The surface covered by this nanobody, on a TfoX N-terminal domain-containing protein from Actinomycetes, was largely nonpolar. It comprised methionine-rich strands and loops, a loop phenylalanine and part of the N-terminal helix. All structures and outcomes were computed, and none was confirmed by experiment.

Target sequence: MLTGALALSMAYDEELADRIREVLSGETGVTEKAMFGGLAFLRNGNMAVAANREGHIMVRVPREETEEILGRDHVEPMVMSGREIKGWVHVDKAGVAADDQLRDWVRLGWDLVATLPPK

Starting nanobody: QVQLVESGGGLVQAGGSLRLSCAASGRTSSIDETGWFRQAPGKERESVAAILINFPFTHYADSVKGRFTISRDNSKNTVYLQMNSLKPEDTAVYYCAAKEWISVTGGVALTYWGQGTQVTVSS

Modelled complex:
């Protein structure tokens, strides 16, 4: 059996990950978790945003605001088993191309999870 | 220690369907993510699909989007891969993998692998 240490291709865009790290550089409680489908950024154990290989981000949003946020440009629903998932949105590469855009999305998720119990 | 056992592989005609299962046993409460990978002869192992246990996240490779669906049954510690509209290029050994995140602050994880199950799609 091949070892799990064989380097699978990075599951996320490293440049995007570095940009997210810059946005969070002054924060505490930051943890990164390499997923099979991306790199997750957690605040005190709560996942706030994640980056994928295509340079998209997944962002935690308030469940009650999900439909409104989906109306914005470059935002797509998170879908699991054919169902749209409330509380998360997918933002394409164009939607985070500018540093201001990325910062605003990252701050949205990051500030939201600060209201959650630590894990 | 976590053990993963794949099942459901086999030979199928192009256009057909198969459902793979990945049963986890051992200290399964420590598993944070389960995924499916595949490796065709002479090629690198590639990610196919993944699902987080405690978050509503799934991931699919572009080559399988719309055709494959990953799901889980928490009561049975089993993750499934429903493969529809199969093509000869889907022929590979399919591996289940599970990831346990060990350190929240350090980003350290353990990855467990199953032995693989062969899927062969004939034209």

Residues are numbered sequentially along each chain, not by an antibody scheme. In the starting model, the binder's CDR2 lay across target Met35, Met47, Met80 and Trp88, while side chains from all three CDRs and the framework surrounded target Phe36. Each substitution was made in the running best, initially this design.

## Variant 1: P56I

P56I, in CDR2, was predicted to be tolerated. Binder Pro56 had rested against target Ile85 and Trp88, whereas isoleucine met Ile85 and Met80, trading one nonpolar partner for another. Binder contacts with target Leu8 and Phe36 lapsed elsewhere without evident cost. The starting design was retained.

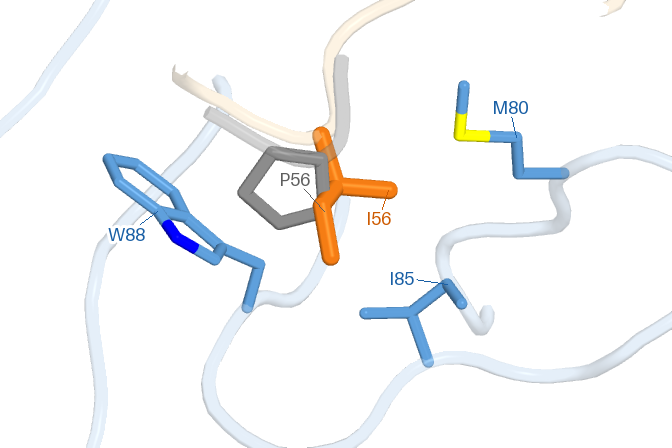
P56I is shown beside target Met80, Ile85 and Trp88, with the old side chain gray, the new one orange and target residues blue. Here and below, any dashes link polar atoms that lie close in one sampled model; the text follows the consensus of the predictions, so the two can differ.

## Variant 2: A50M and L52F

With A50M and L52F in CDR2, the modelled interface deteriorated. Binder Ala50 had adjoined target Phe36, and binder Leu52 had touched target Met35 and Met47. The variant could not be placed reliably. Both substitutions added bulk, so crowding was plausible, but neither was tested alone. They were discarded.

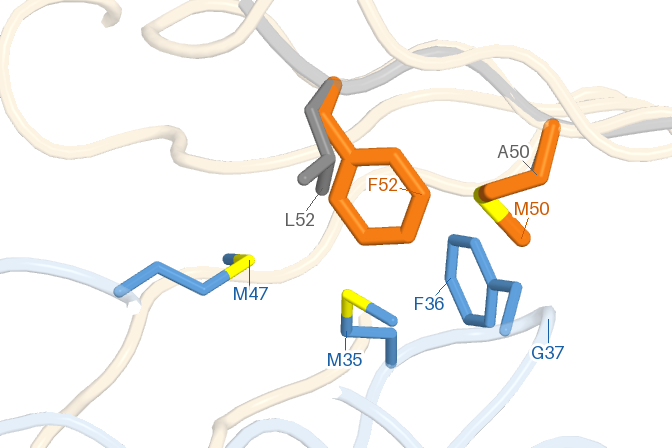
A50M and L52F are laid onto the earlier pose near target Met35, Phe36 and Met47.

## Variant 3: F57H and T105L

F57H in CDR2 and T105L in CDR3 were together predicted to be severely damaging. Binder Phe57 had occupied a hydrophobic pocket formed by target Met35, Met47, Ala50, Met58, Met78 and Trp88, while binder Thr105 had no stable partner. No dependable binding mode emerged, and the pair was dropped. A polar histidine in that pocket was the likelier cause, though this was not isolated.

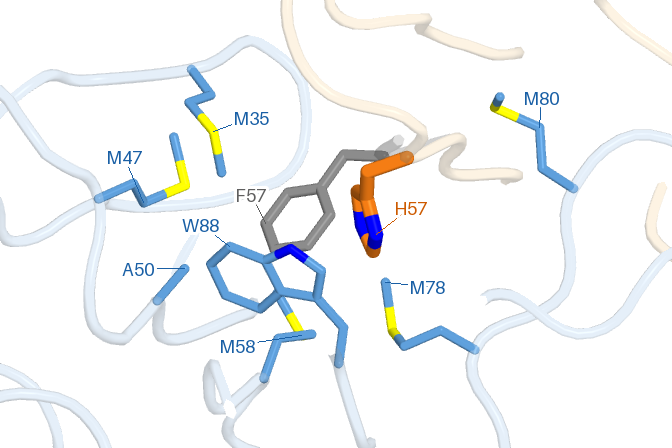
F57H is superimposed on the earlier pose among target Met35, Met47, Met58, Met78 and Trp88.

## Variant 4: F57L

The modelled interface was essentially unchanged by F57L. The smaller leucine still reached target Met47, Met78 and Trp88, but not Met35, Ala50 or Met58. The pocket therefore appeared to need hydrophobic character more than an aromatic ring. The running best kept its phenylalanine.

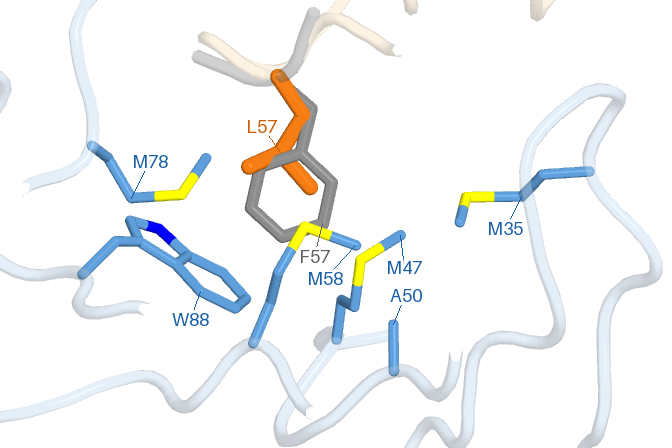
F57L is shown with target Met35, Met47, Ala50, Met58, Met78 and Trp88.

## Variant 5: T34M and L110I

Combining T34M in CDR1 with L110I in CDR3 was predicted to be advantageous. Binder residue 34 only grazed target Phe36 before and after, and residue 110 made no lasting contact in either form, so their own contacts did not explain the gain. Binder Trp101 acquired a hydrogen bond to the backbone of target Ala34, possibly through a change in loop shape. This variant became the running best.

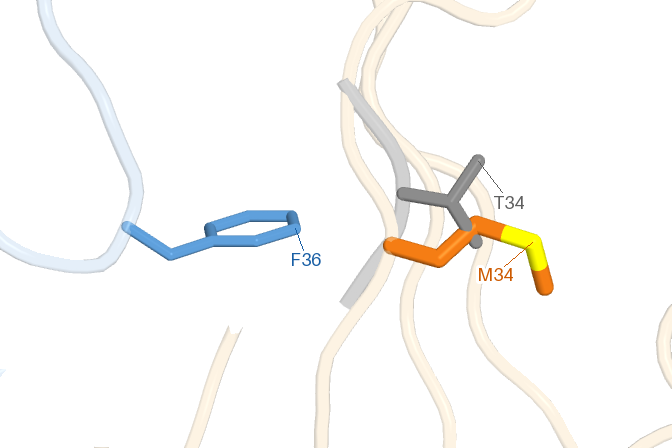
T34M is shown near target Phe36.

## Variant 6: A98V

A98V, in CDR3, was predicted to be tolerated. Alanine and valine alike made only marginal contact with target Phe36, so the added methyl groups apparently found little to engage. The substitution was not carried forward.

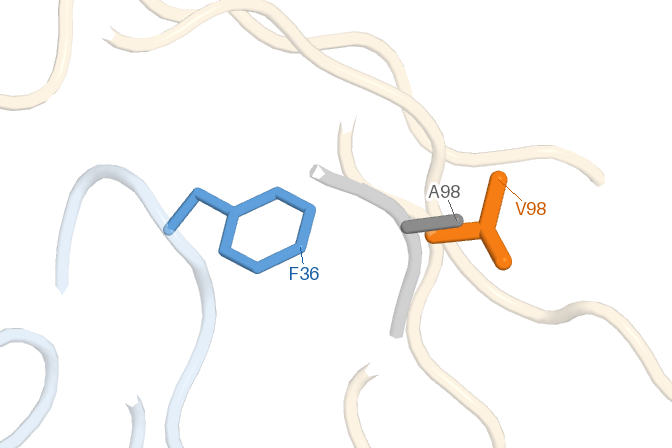
A98V is shown near target Phe36.

## Variant 7: E100G and T111V

The modelled interface improved with E100G and T111V in CDR3. Binder residue 100 stayed without a steady partner. At binder position 111, valine preserved the contact with target Phe36 while replacing a hydroxyl with a methyl group, which should suit an aromatic neighbour.

The pose also shifted. Binder Asp32 formed a salt bridge with target Lys33, and binder Tyr60 hydrogen-bonded to the backbone of target Val79, while binder Lys99 and Trp101 lost their bonds to the backbone of target Ala34. Glycine's flexibility may have eased this rearrangement, but neither substitution could be credited separately. Both entered the running best.

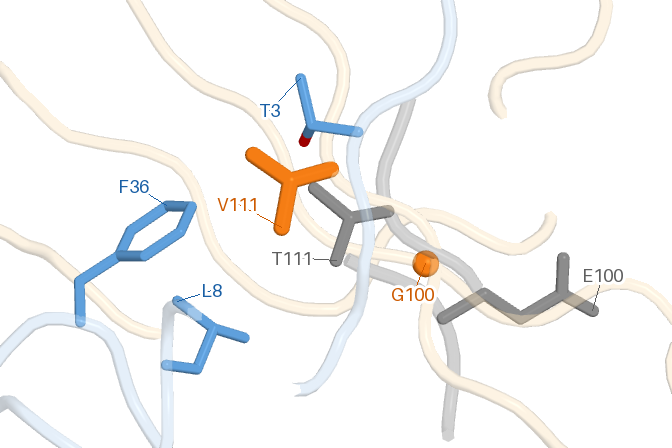
T111V and E100G are shown with target Thr3, Leu8 and Phe36.

## Variant 8: F55E

On its own, F55E in CDR2 was predicted to be advantageous. Binder Phe55 had lain against target Met47, Arg60 and Trp88. Glutamate gave up these contacts for a salt bridge with the C-terminal Lys119 of the target, suggesting that this basic edge of the site suited a negative charge better than a ring. Binder Arg45 and Val111 also gained contacts with target Leu2 and Gly4, respectively. The variant became the running best.

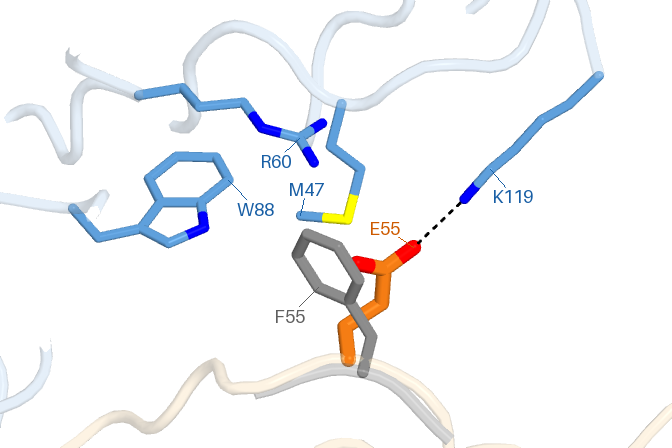
F55E is shown with target Met47, Arg60, Trp88 and Lys119.

## Variant 9: F57Y and T58V

The CDR2 pair F57Y and T58V was predicted to be damaging. Tyrosine kept the partners of binder Phe57 but brought a hydroxyl into nonpolar surroundings. Binder Thr58 had hydrogen-bonded to the backbone of target Val79 and touched Val79 and Met80; valine touched Met78 and Met80 and lost the bond. Either change could have accounted for the decline, and neither was kept.

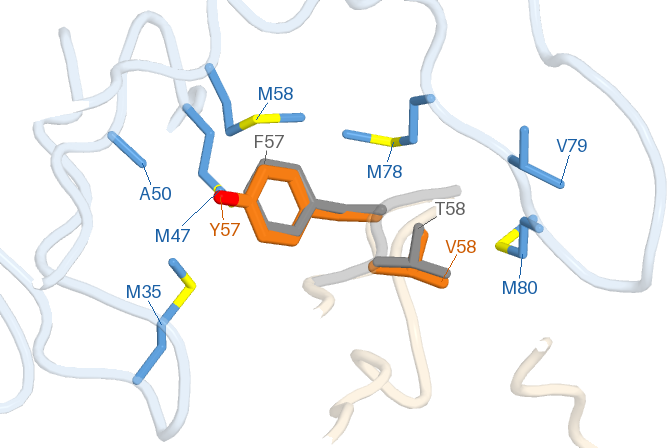
F57Y and T58V are shown with target Met35, Met47, Met58, Met78, Val79 and Met80.

## Variant 10: A50Y and P56Q

After A50Y and P56Q in CDR2, the modelled interface deteriorated sharply. Binder Ala50 had sat against target Phe36, whereas binder Pro56 by now only brushed target Met78, Met80, Ile85 and Trp88. The variant had no trustworthy pose and was set aside. As in variant 2, a larger residue 50 may have crowded target Phe36, although the polar glutamine could also have contributed.

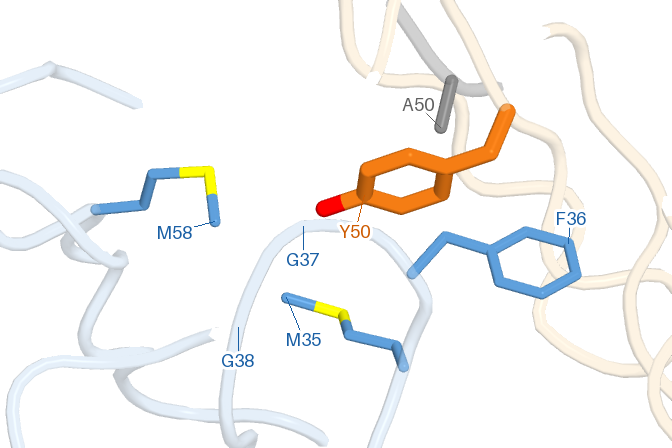
A50Y is placed on view with target Met35, Phe36, Gly37, Gly38 and Met58.

## Variant 11: P56M and V111Y

P56M in CDR2 with V111Y in CDR3 was predicted to be damaging. Methionine made firmer contact with target Met80 than proline had. Binder Val111 had fitted against target Gly4, Leu8 and Phe36, and tyrosine retained only Leu8 and Phe36. Binder Arg45 and Lys99 lost their contacts with target Leu2 and Leu8, respectively. The ring may have been too large beside the helix, though its effect was not separated from that of P56M. The running best stood.

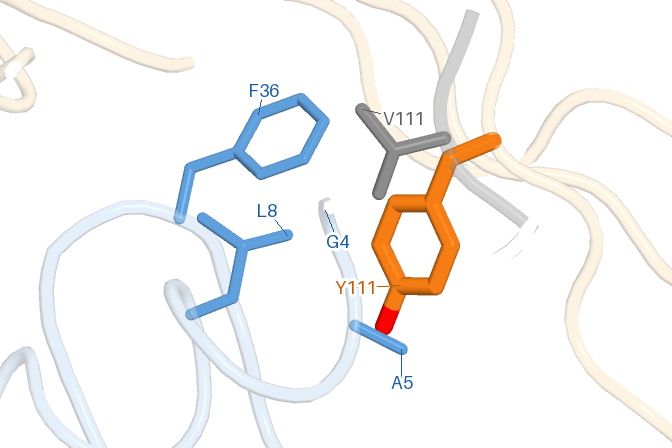
V111Y is shown with target Gly4, Ala5, Leu8 and Phe36.

## Variant 12: P56A and A98S

The modelled interface deteriorated with P56A in CDR2 and A98S in CDR3. Both positions kept their faint contacts, residue 56 around target Met80 and Ile85 and residue 98 with target Phe36, while binder Val111 lost touch with target Leu8. These small changes did not clearly explain the result. The pair was not adopted.

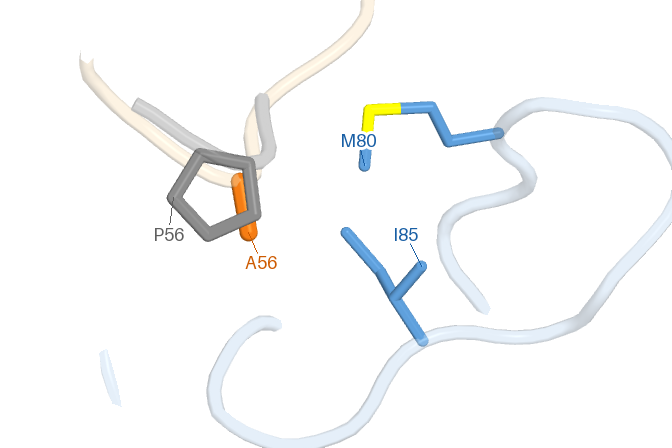
P56A is shown beside target Met80 and Ile85.

## Variant 13: E55W and A97F

Together, E55W in CDR2 and A97F in CDR3 were predicted to be highly damaging. The first removed the charge that had paired with target Lys119, and the second put a bulky ring where alanine had met target Phe36. The complex could not be modelled with confidence, so charge loss and crowding both remained possible causes. Neither substitution was retained.

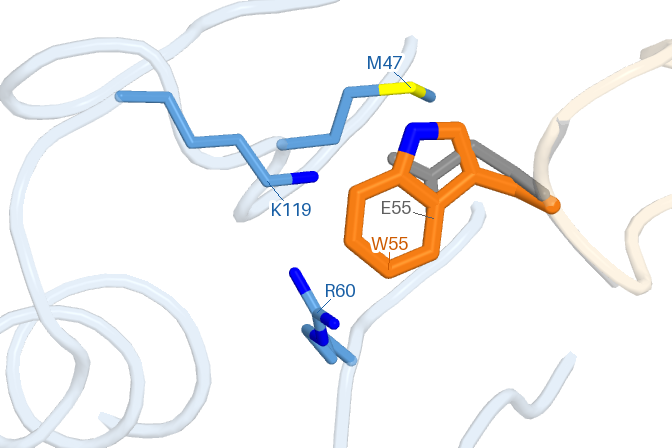
E55W is laid onto the earlier pose near target Met47, Arg60 and Lys119.

## Variant 14: P56F and F57S

P56F and F57S in CDR2 caused a large deterioration of the modelled interface. Binder Pro56 had been peripheral, whereas binder Phe57 had filled the methionine-lined pocket. No reliable pose was found. A small, polar serine probably left the pocket unfilled, and a phenylalanine one position earlier apparently could not compensate. The running best was unchanged.

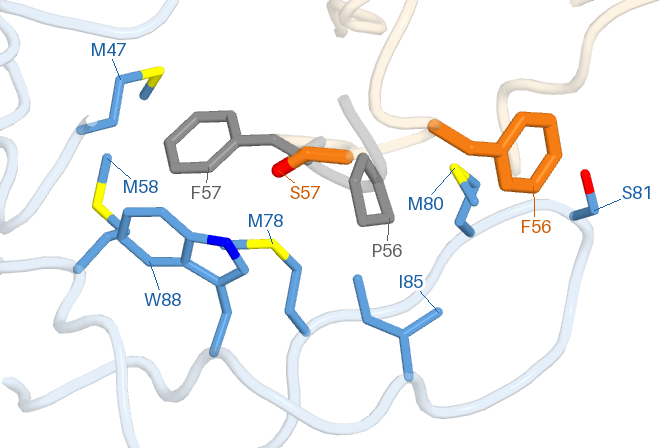
P56F and F57S are superimposed on the earlier pose among target Met47, Met58, Met78, Met80, Ile85 and Trp88.

## Variant 15: E55F and K99A

E55F in CDR2 with K99A in CDR3 was predicted to be strongly damaging. The restored phenylalanine touched target Met47 in place of the salt bridge with Lys119. Binder Lys99 had reached target Leu8 and Phe36, but alanine reached only Phe36. The pose shifted, and contacts with target Leu2 and Val79 were lost elsewhere. Reversing variant 8 plausibly explained part of the decline, and shortening residue 99 may have added to it. The pair was discarded.

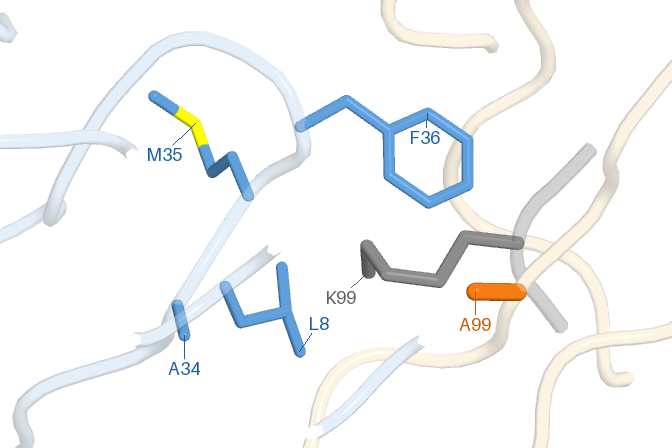
K99A is shown with target Leu8, Ala34, Met35 and Phe36.

## Final design

Variant 8 was the best overall, carrying T34M, F55E, E100G, L110I and T111V. Its interface was modelled with confidence and was predicted to be far better than that of the starting design.

Final nanobody: QVQLVESGGGLVQAGGSLRLSCAASGRTSSIDEMGWFRQAPGKERESVAAILINEPFTHYADSVKGRFTISRDNSKNTVYLQMNSLKPEDTAVYYCAAKGWISVTGGVAIVYWGQGTQVTVSS

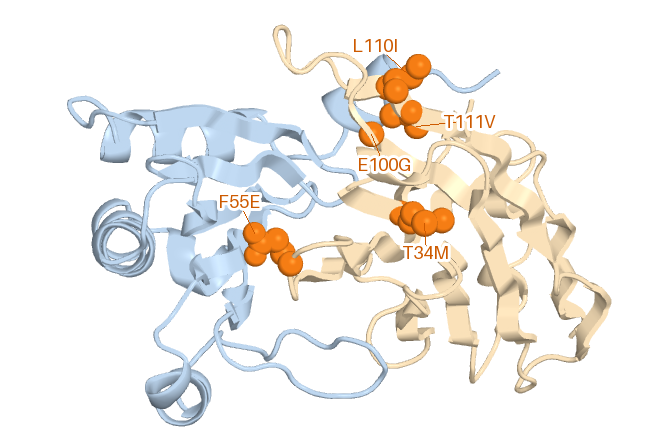
The final complex is shown with the target pale blue, the binder pale orange and side chains that differ from the start as orange spheres.

The predictions favored a hydrophobic residue, phenylalanine or leucine, at binder position 57 in the pocket around target Met47, Met78 and Trp88. Glutamate was favored at binder position 55, opposite target Lys119. Around target Phe36 and the neighbouring helix, the best model had alanine at binder positions 50 and 97, a long lysine at 99 and a compact valine at 111. Binder Thr58 and Tyr60 supplied hydrogen bonds to the backbone of target Val79.

The predictions disfavored designs with polar side chains at binder position 57, bulky ones at 50, 97 or 111, or no acid at 55 and, more tentatively, no hydroxyl at 58. Except for the preference at 55, these cautions rested on paired substitutions and remained inferences.